The target was a DUF7344 domain-containing protein from Halosimplex, possibly a single domain of it: MTVDDEDELDTAFELLADRRRRAVVEFLRAAPRGALELPALVDAVATECEADPDALASSLHHRHLPKLDDAGVVEFDREEGVVSYDSHPLVERCLDVAQSYRSDQWMHRSSKSD

The starting design was a 74-residue, three-helix minibinder: SLLEAMIRSEAARARMRENPNLSAEELREMIRIFRDFIRALERSYARTGSSFVEELIDYARDLLAEAERRLRAA

The site lay across target helices bearing F13, V97 and Y101, edged by the charged E6, D10, R22, R93 and D104. The binder's first helix ran past target R93 and V97, its second faced D10 and F13, and its third reached from R22 to Y101. All structures and outcomes described here were computed, and none was measured. Each mutant was made from, and compared with, the best design so far, called the baseline.

The first mutant, F37->L with D62->E, was predicted to bind worse. Binder F37 had rested on target Y101, which the smaller leucine only grazed. E62 brushed target M107 and H108, where the aspartate had had no steady partner, and binder M6 lost target R93. Weaker aromatic packing may have contributed.

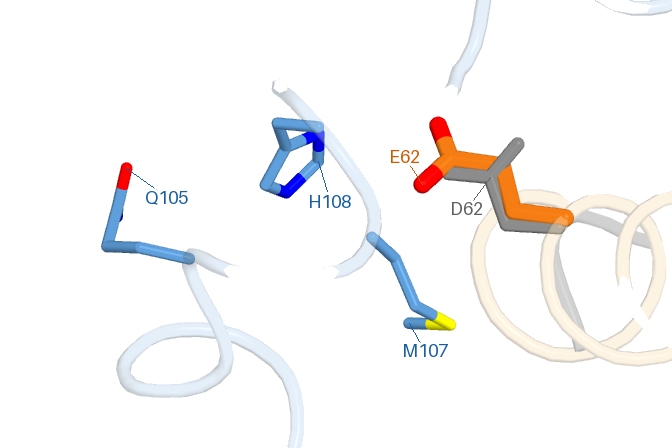
D62->E near target Q105, M107 and H108, with the old side chain gray, the new one orange and target residues blue. In every panel, a dashed line is a polar contact in that particular model; the text follows the consensus of the predictions, so the two can differ.

With S44->K and S50->D, the modelled interaction got weaker. K44 replaced a hydrogen bond to target D10 with a salt bridge. However, S50, in the loop before the third helix, had packed against target F13 and hydrogen-bonded to its backbone, and D50 hardly reached it. A carboxylate normally cannot donate that bond, and target D10 and E14 probably repelled it.

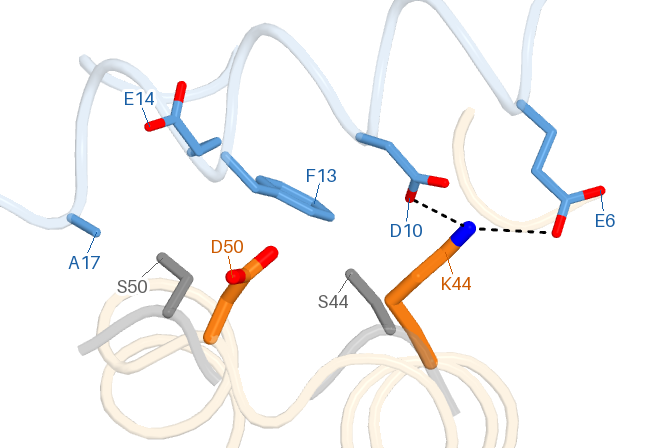
S44->K and S50->D beside target D10, F13 and E14.

R17->A together with F37->Y made a mutant more likely to bind, by the model, and it became the baseline. On the first helix, position 17 exchanged a salt bridge to target D104 for packing on W106, while Y37 kept no steady target contact. Binder L3, M6 and L56 gained target L90, F13 and V97, respectively. The extra nonpolar packing plausibly outweighed the lost ion pair, though neither substitution was tested alone.

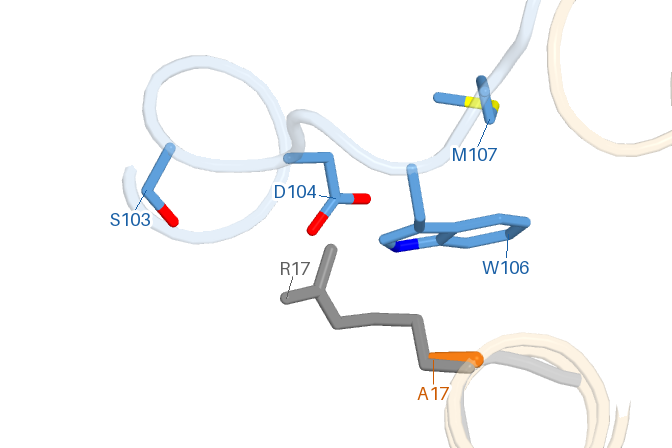
R17->A beside target D104, W106 and M107.

Combining R13->Y, S51->N and V53->D left the design far less likely to bind, by the model, with no reliable placement on the target. In the baseline, binder R13 had paired with target D104 and lain against W106, S51 had hydrogen-bonded to the backbone of target A17, and V53 had touched target F13. Losing the ion pair or putting a charge against that phenyl ring could each have been costly.

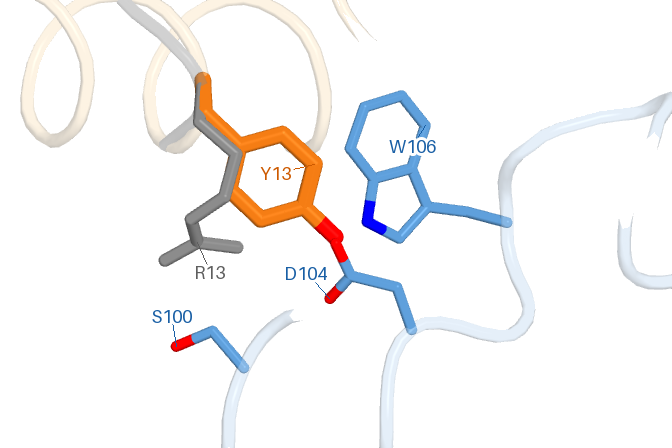
R13->Y laid onto the earlier design's pose, with target S100, D104 and W106.

The mutant carrying R47->L, T48->A and Y59->H was predicted to bind worse. At the end of the second helix, R47 had formed salt bridges with target E6 and D10, and T48 had packed on D10 and E14; neither replacement engaged this acidic patch. H59 kept the tyrosine's contact with target Y101 and hydrogen bond to D104, but the smaller ring missed V97, S100 and M107.

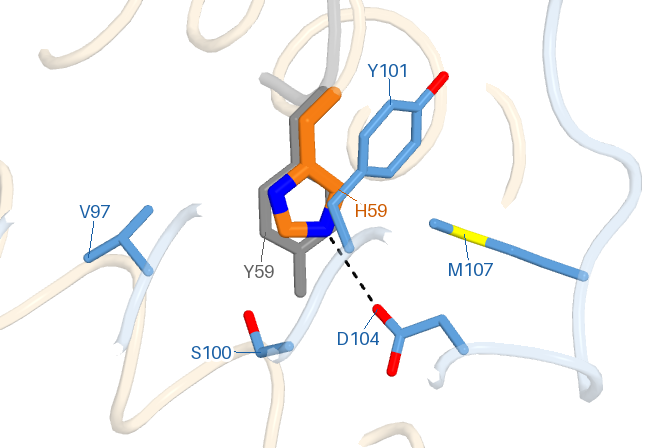
Y59->H among target V97, S100, Y101, D104 and M107.

Predicted binding also weakened with S51->T and F52->M. Threonine preserved the hydrogen bond to the backbone of target A17, which pointed suspicion at position 52. The phenylalanine had sat among target F13, L16, R22, C94 and A98. Methionine reached L95 but gave up R22 and A98, suggesting that a flexible chain filled this pocket less well than a flat ring.

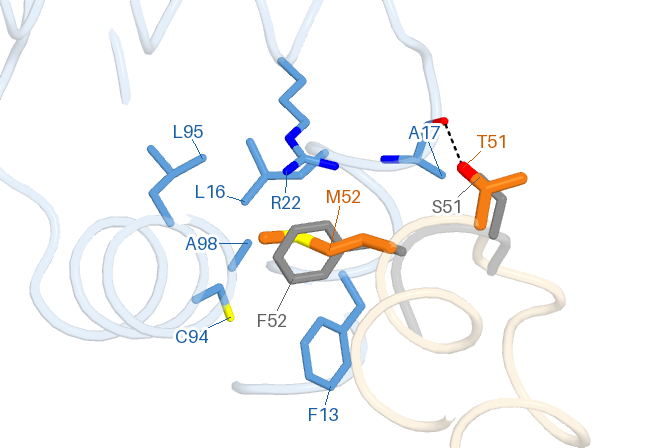
F52->M and S51->T with target F13, L16, A17, R22, C94, L95 and A98.

E10->K and D62->S gave a mutant predicted to bind far worse, and the model could not settle on a pose. Binder E10 had packed on target V97, while D62 in this baseline had hydrogen-bonded to target Y101 and touched M107. Both substitutions removed a negative charge, and the lysine may have been unwelcome near target R93.

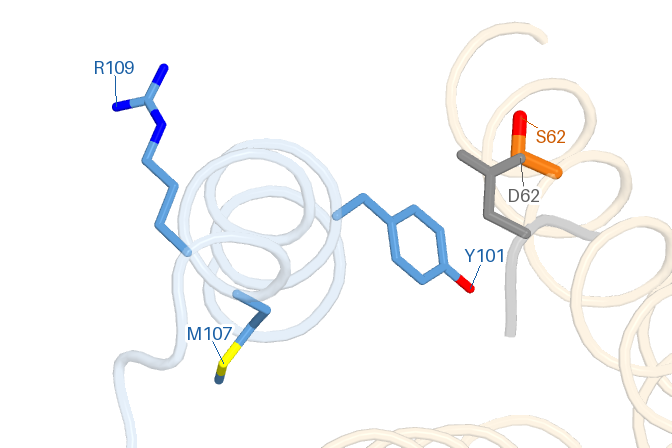
D62->S near target Y101, M107 and R109.

For E10->H with R70->A, the modelled interaction got much weaker. H10 only skimmed target V97 and S100, and A70 lost the arginine's faint touch on target W106. Binder R13 and E66 also let go of target W106 and M107, so the hold on that loop seemed to loosen, although these small changes did not fully explain so large a drop.

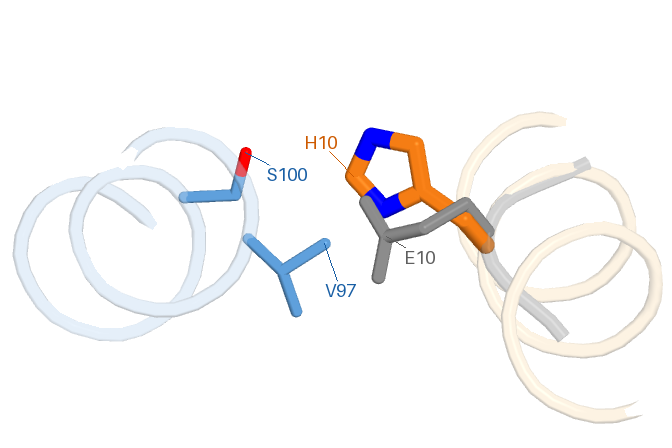
E10->H beside target V97 and S100.

The pair M16->R and L63->M was far less likely to bind, by the model. Binder M16 and L63, from the first and third helices, had both packed on target W106, with L63 also touching M107. Neither replacement held a steady contact, and the binder shifted, bringing its second helix against target M1, L9 and F13. Disturbing the nonpolar seat for the tryptophan may have freed it to move.

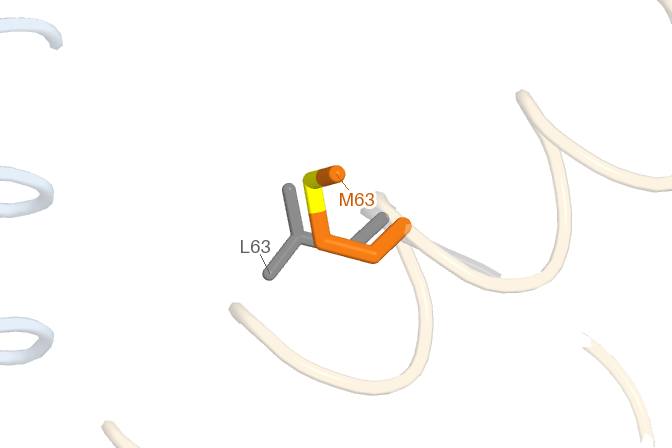
L63->M, with the old binder laid onto the new pose and no target residue close enough to draw.

L3->P with D62->G was predicted to bind much worse. Position 3 left target L90 for M1, D5 and E6, and G62 lost the hydrogen bond to target Y101. Binder E10 and Y37 bonded to that tyrosine instead, but L56 and Y59 came off target V97. Proline and glycine can both unsettle helices, which may have added to the cost.

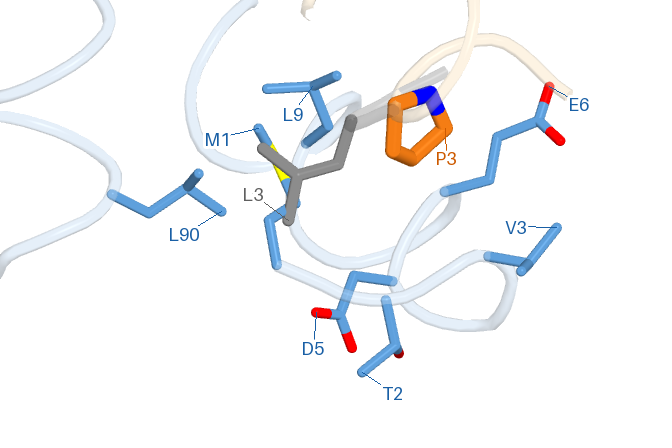
L3->P with target M1, D5, E6, L9 and L90.

The modelled interaction got stronger with D36->E and S44->A, and this mutant took over as the baseline. Position 36 had no steady target contact before or after. A44 gave up the serine's hydrogen bond to target D10 but stayed against F13, so that bond was evidently dispensable. Both new residues favor helices more than the old ones, a possible explanation where no new contact appeared.

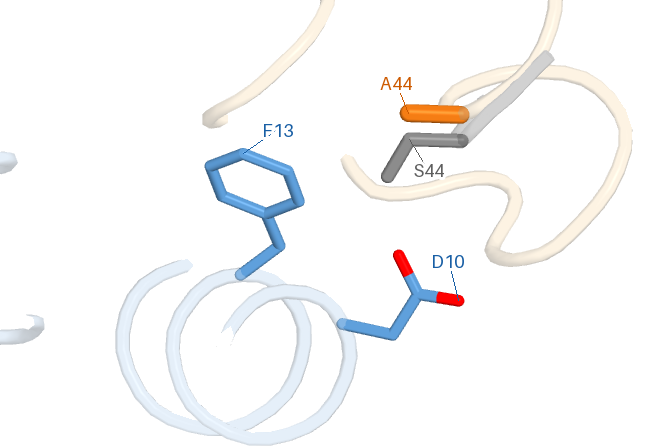
S44->A beside target D10 and F13.

A mutant with E10->N, M16->L and Y59->L was less likely to bind, by the model. Binder E10 had by now formed a salt bridge with target R93, which neutral asparagine could not keep, although it still touched V97. Binder L16 made no steady contact with target W106. L59 packed on target A98 and Y101 but lacked the tyrosine's reach to M107 and its hydrogen bond to D104.

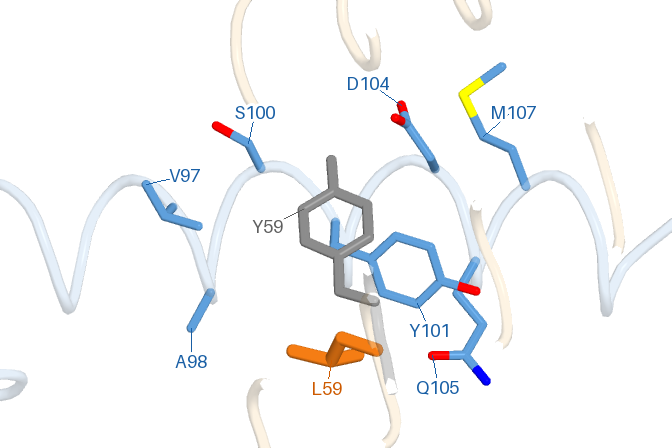
Y59->L with target V97, A98, Y101, D104 and M107.

When Y59->L was combined with D62->L and E66->R, predicted binding was again worse. L59 lay on target A98, Y101 and R102, without the bond to D104. L62 traded hydrogen bonds to target Y101 and S110 for packing on Q105, and R66 lost target M107. Binder R13, M16 and A17 all lost target W106 too, suggesting that the third helix had helped hold this loop against the first.

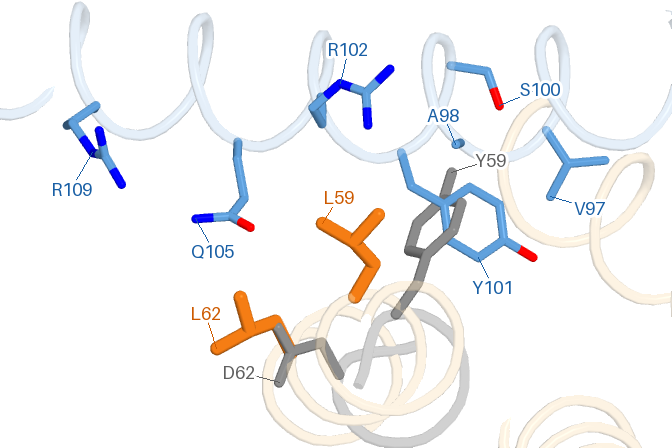
Y59->L and D62->L with target A98, Y101, R102, Q105 and R109.

R47->H, L56->I and E66->H together weakened the modelled interaction. H47 hydrogen-bonded to target D10 but lost the salt bridges to E6 and D10. The branched I56 kept target V97 and gained A98 at the expense of F13. H66 added target W106 to the existing M107 contact, which apparently did not make up for those losses.

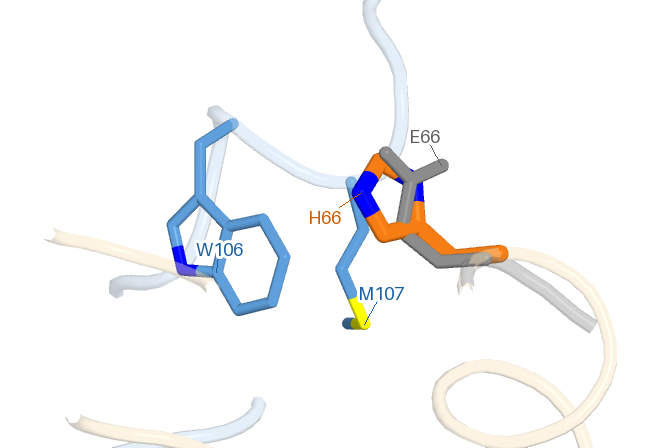
E66->H beside target W106 and M107.

The mutant with M16->L, A40->G and R43->E was predicted to bind better and became the baseline. Binder L16 packed on target W106, as methionine had, while positions 40 and 43 on the second helix had no steady target contact in either form. Binder D62 stopped packing on target S110. The contacts did not explain the gain, and since M16->L had also appeared in a losing mutant, leucine could not simply take the credit.

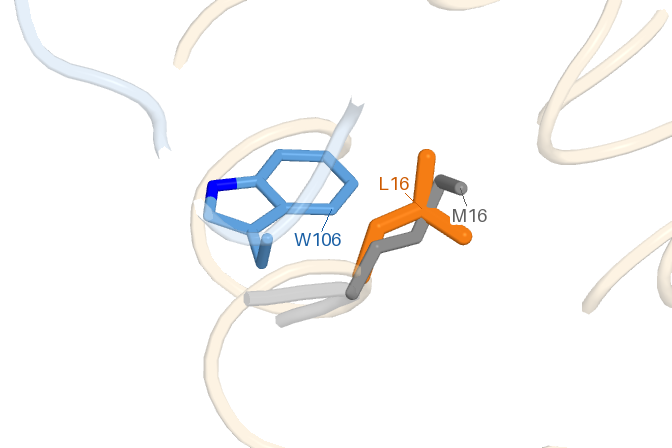
M16->L beside target W106.

With R47->K, F52->Y and L56->F, the design was much less likely to bind, by the model. K47 kept the salt bridge to target D10 but not to E6. Y52 hydrogen-bonded to the backbone of target C94 and lost F13, while F56 spread over target F13, C94, V97 and A98. Binder L2 and M6 lost target F13, and E10 its bridge to R93, as though the bulkier rings had crowded the center and displaced the first helix.

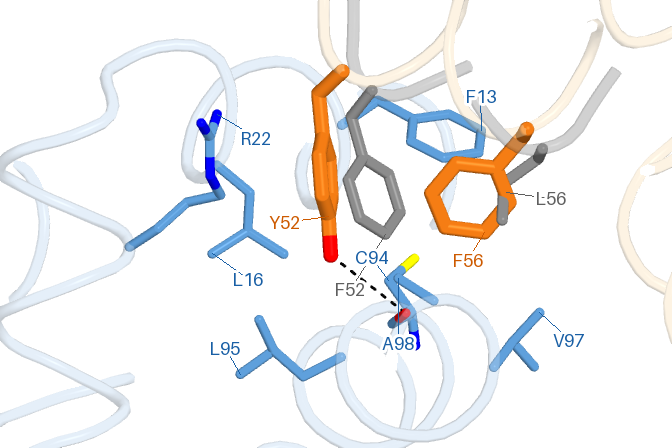
F52->Y and L56->F among target F13, L16, R22, C94, V97 and A98.

Predicted binding fell sharply with L3->F, E4->K and Y37->L. F3 kept target L90 and added R93, K4 remained without a steady partner, and position 37 went from grazing target V97 to grazing Y101. Binder M6, E10 and L56 stopped packing on target R93, V97 and F13, respectively, while binder R13 picked up target S100, Y101 and D104. The first helix may have sat differently, but the responsible substitution was unclear.

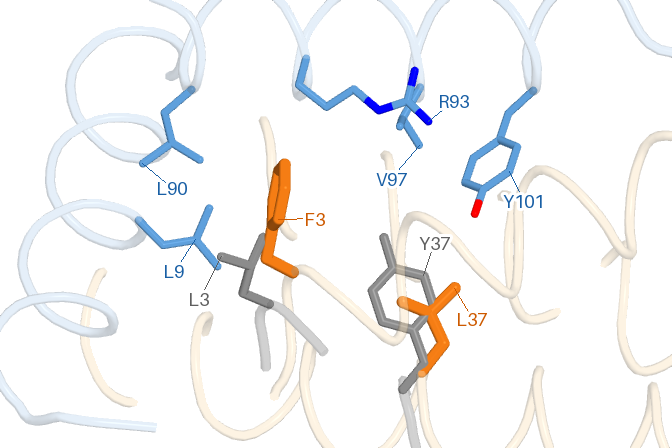
L3->F and Y37->L with target L90, R93, V97 and Y101.

F52->I, Y59->R and R69->E produced a far weaker modelled interaction, in a different pose altogether. I52 had left the phenylalanine's pocket for target P32, A35, L36 and E37, and R59 touched P32; position 69 had no steady contact either way. Removing both aromatic side chains from the third helix probably left too little to hold the original site.

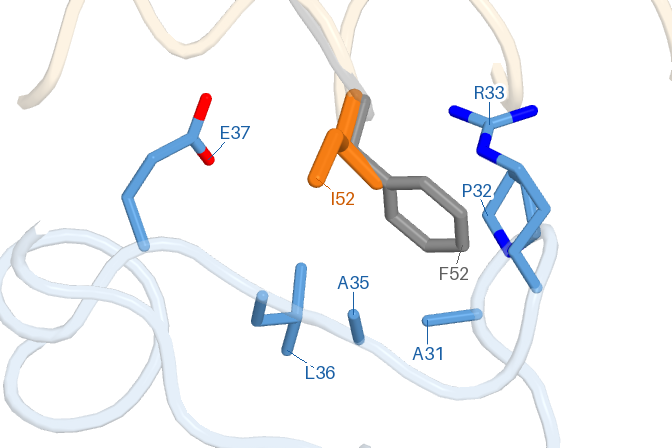
F52->I with target P32, A35, L36 and E37, the old binder laid onto the new pose.

E10->D with R47->M was predicted to bind worse. Binder D10 kept its charge and its contact with target V97 but lost the salt bridge to R93, presumably being too short. Uncharged M47 engaged neither target E6 nor D10, and binder L56 slipped off target F13.

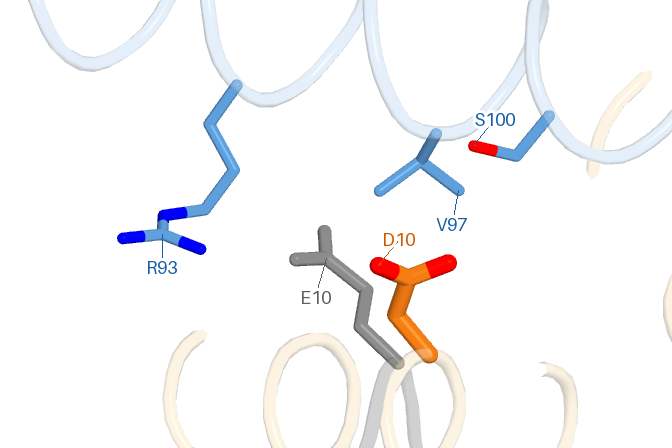
E10->D with target R93, V97 and S100.

The best design overall was therefore the mutant that introduced M16->L, A40->G and R43->E, carrying forward R17->A, F37->Y, D36->E and S44->A. It was predicted to bind far better than the start, with a confidently modelled interface: SLLEAMIRSEAARARLAENPNLSAEELREMIRIFREYIRGLEEAYARTGSSFVEELIDYARDLLAEAERRLRAA

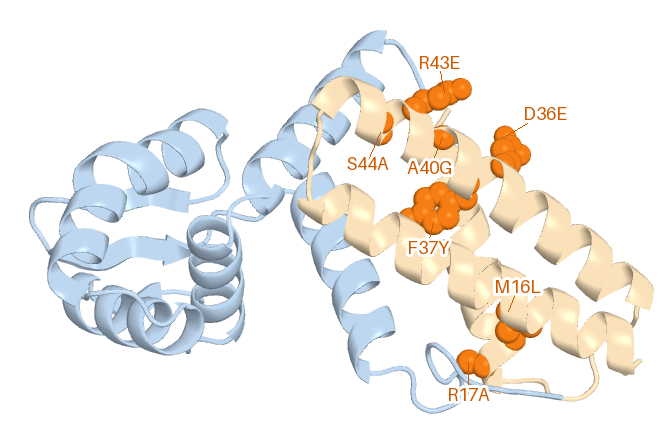
The final complex, with the target pale blue, the binder pale orange and side chains that differ from the start as orange spheres.

Because substitutions always came in groups, the preferences at single positions remained inferences. At the center, the predictions favored phenylalanine at binder position 52, in the pocket of target F13, L16, R22, C94 and A98, and leucine at 56, spanning target F13 and V97. Binder L2, M6, A44 and V53 added nonpolar cover around target F13, with L3 on target L90, while the hydroxyls of S50 and S51 met the target backbone. At the other end, they favored tyrosine at 59, packing broadly and bonding to target D104, aspartate at 62, bonding to target Y101, and a nonpolar seat for target W106 made of binder L16, A17 and L63.

Around the rim, the predictions favored long, complementary charges: binder R47 for target E6 and D10, binder E10 for target R93, and binder R13 for target D104. They disfavored shortening, neutralizing or reversing those charges, placing acids at 50 or 53 beside target F13, reshaping the side chains at 52, 56 and 59, and putting proline at 3 or glycine at 62. Not every polar contact was needed, since those of binder R17 and S44 were lost in mutants predicted to bind better, where alanine kept or gained packing on a target aromatic ring.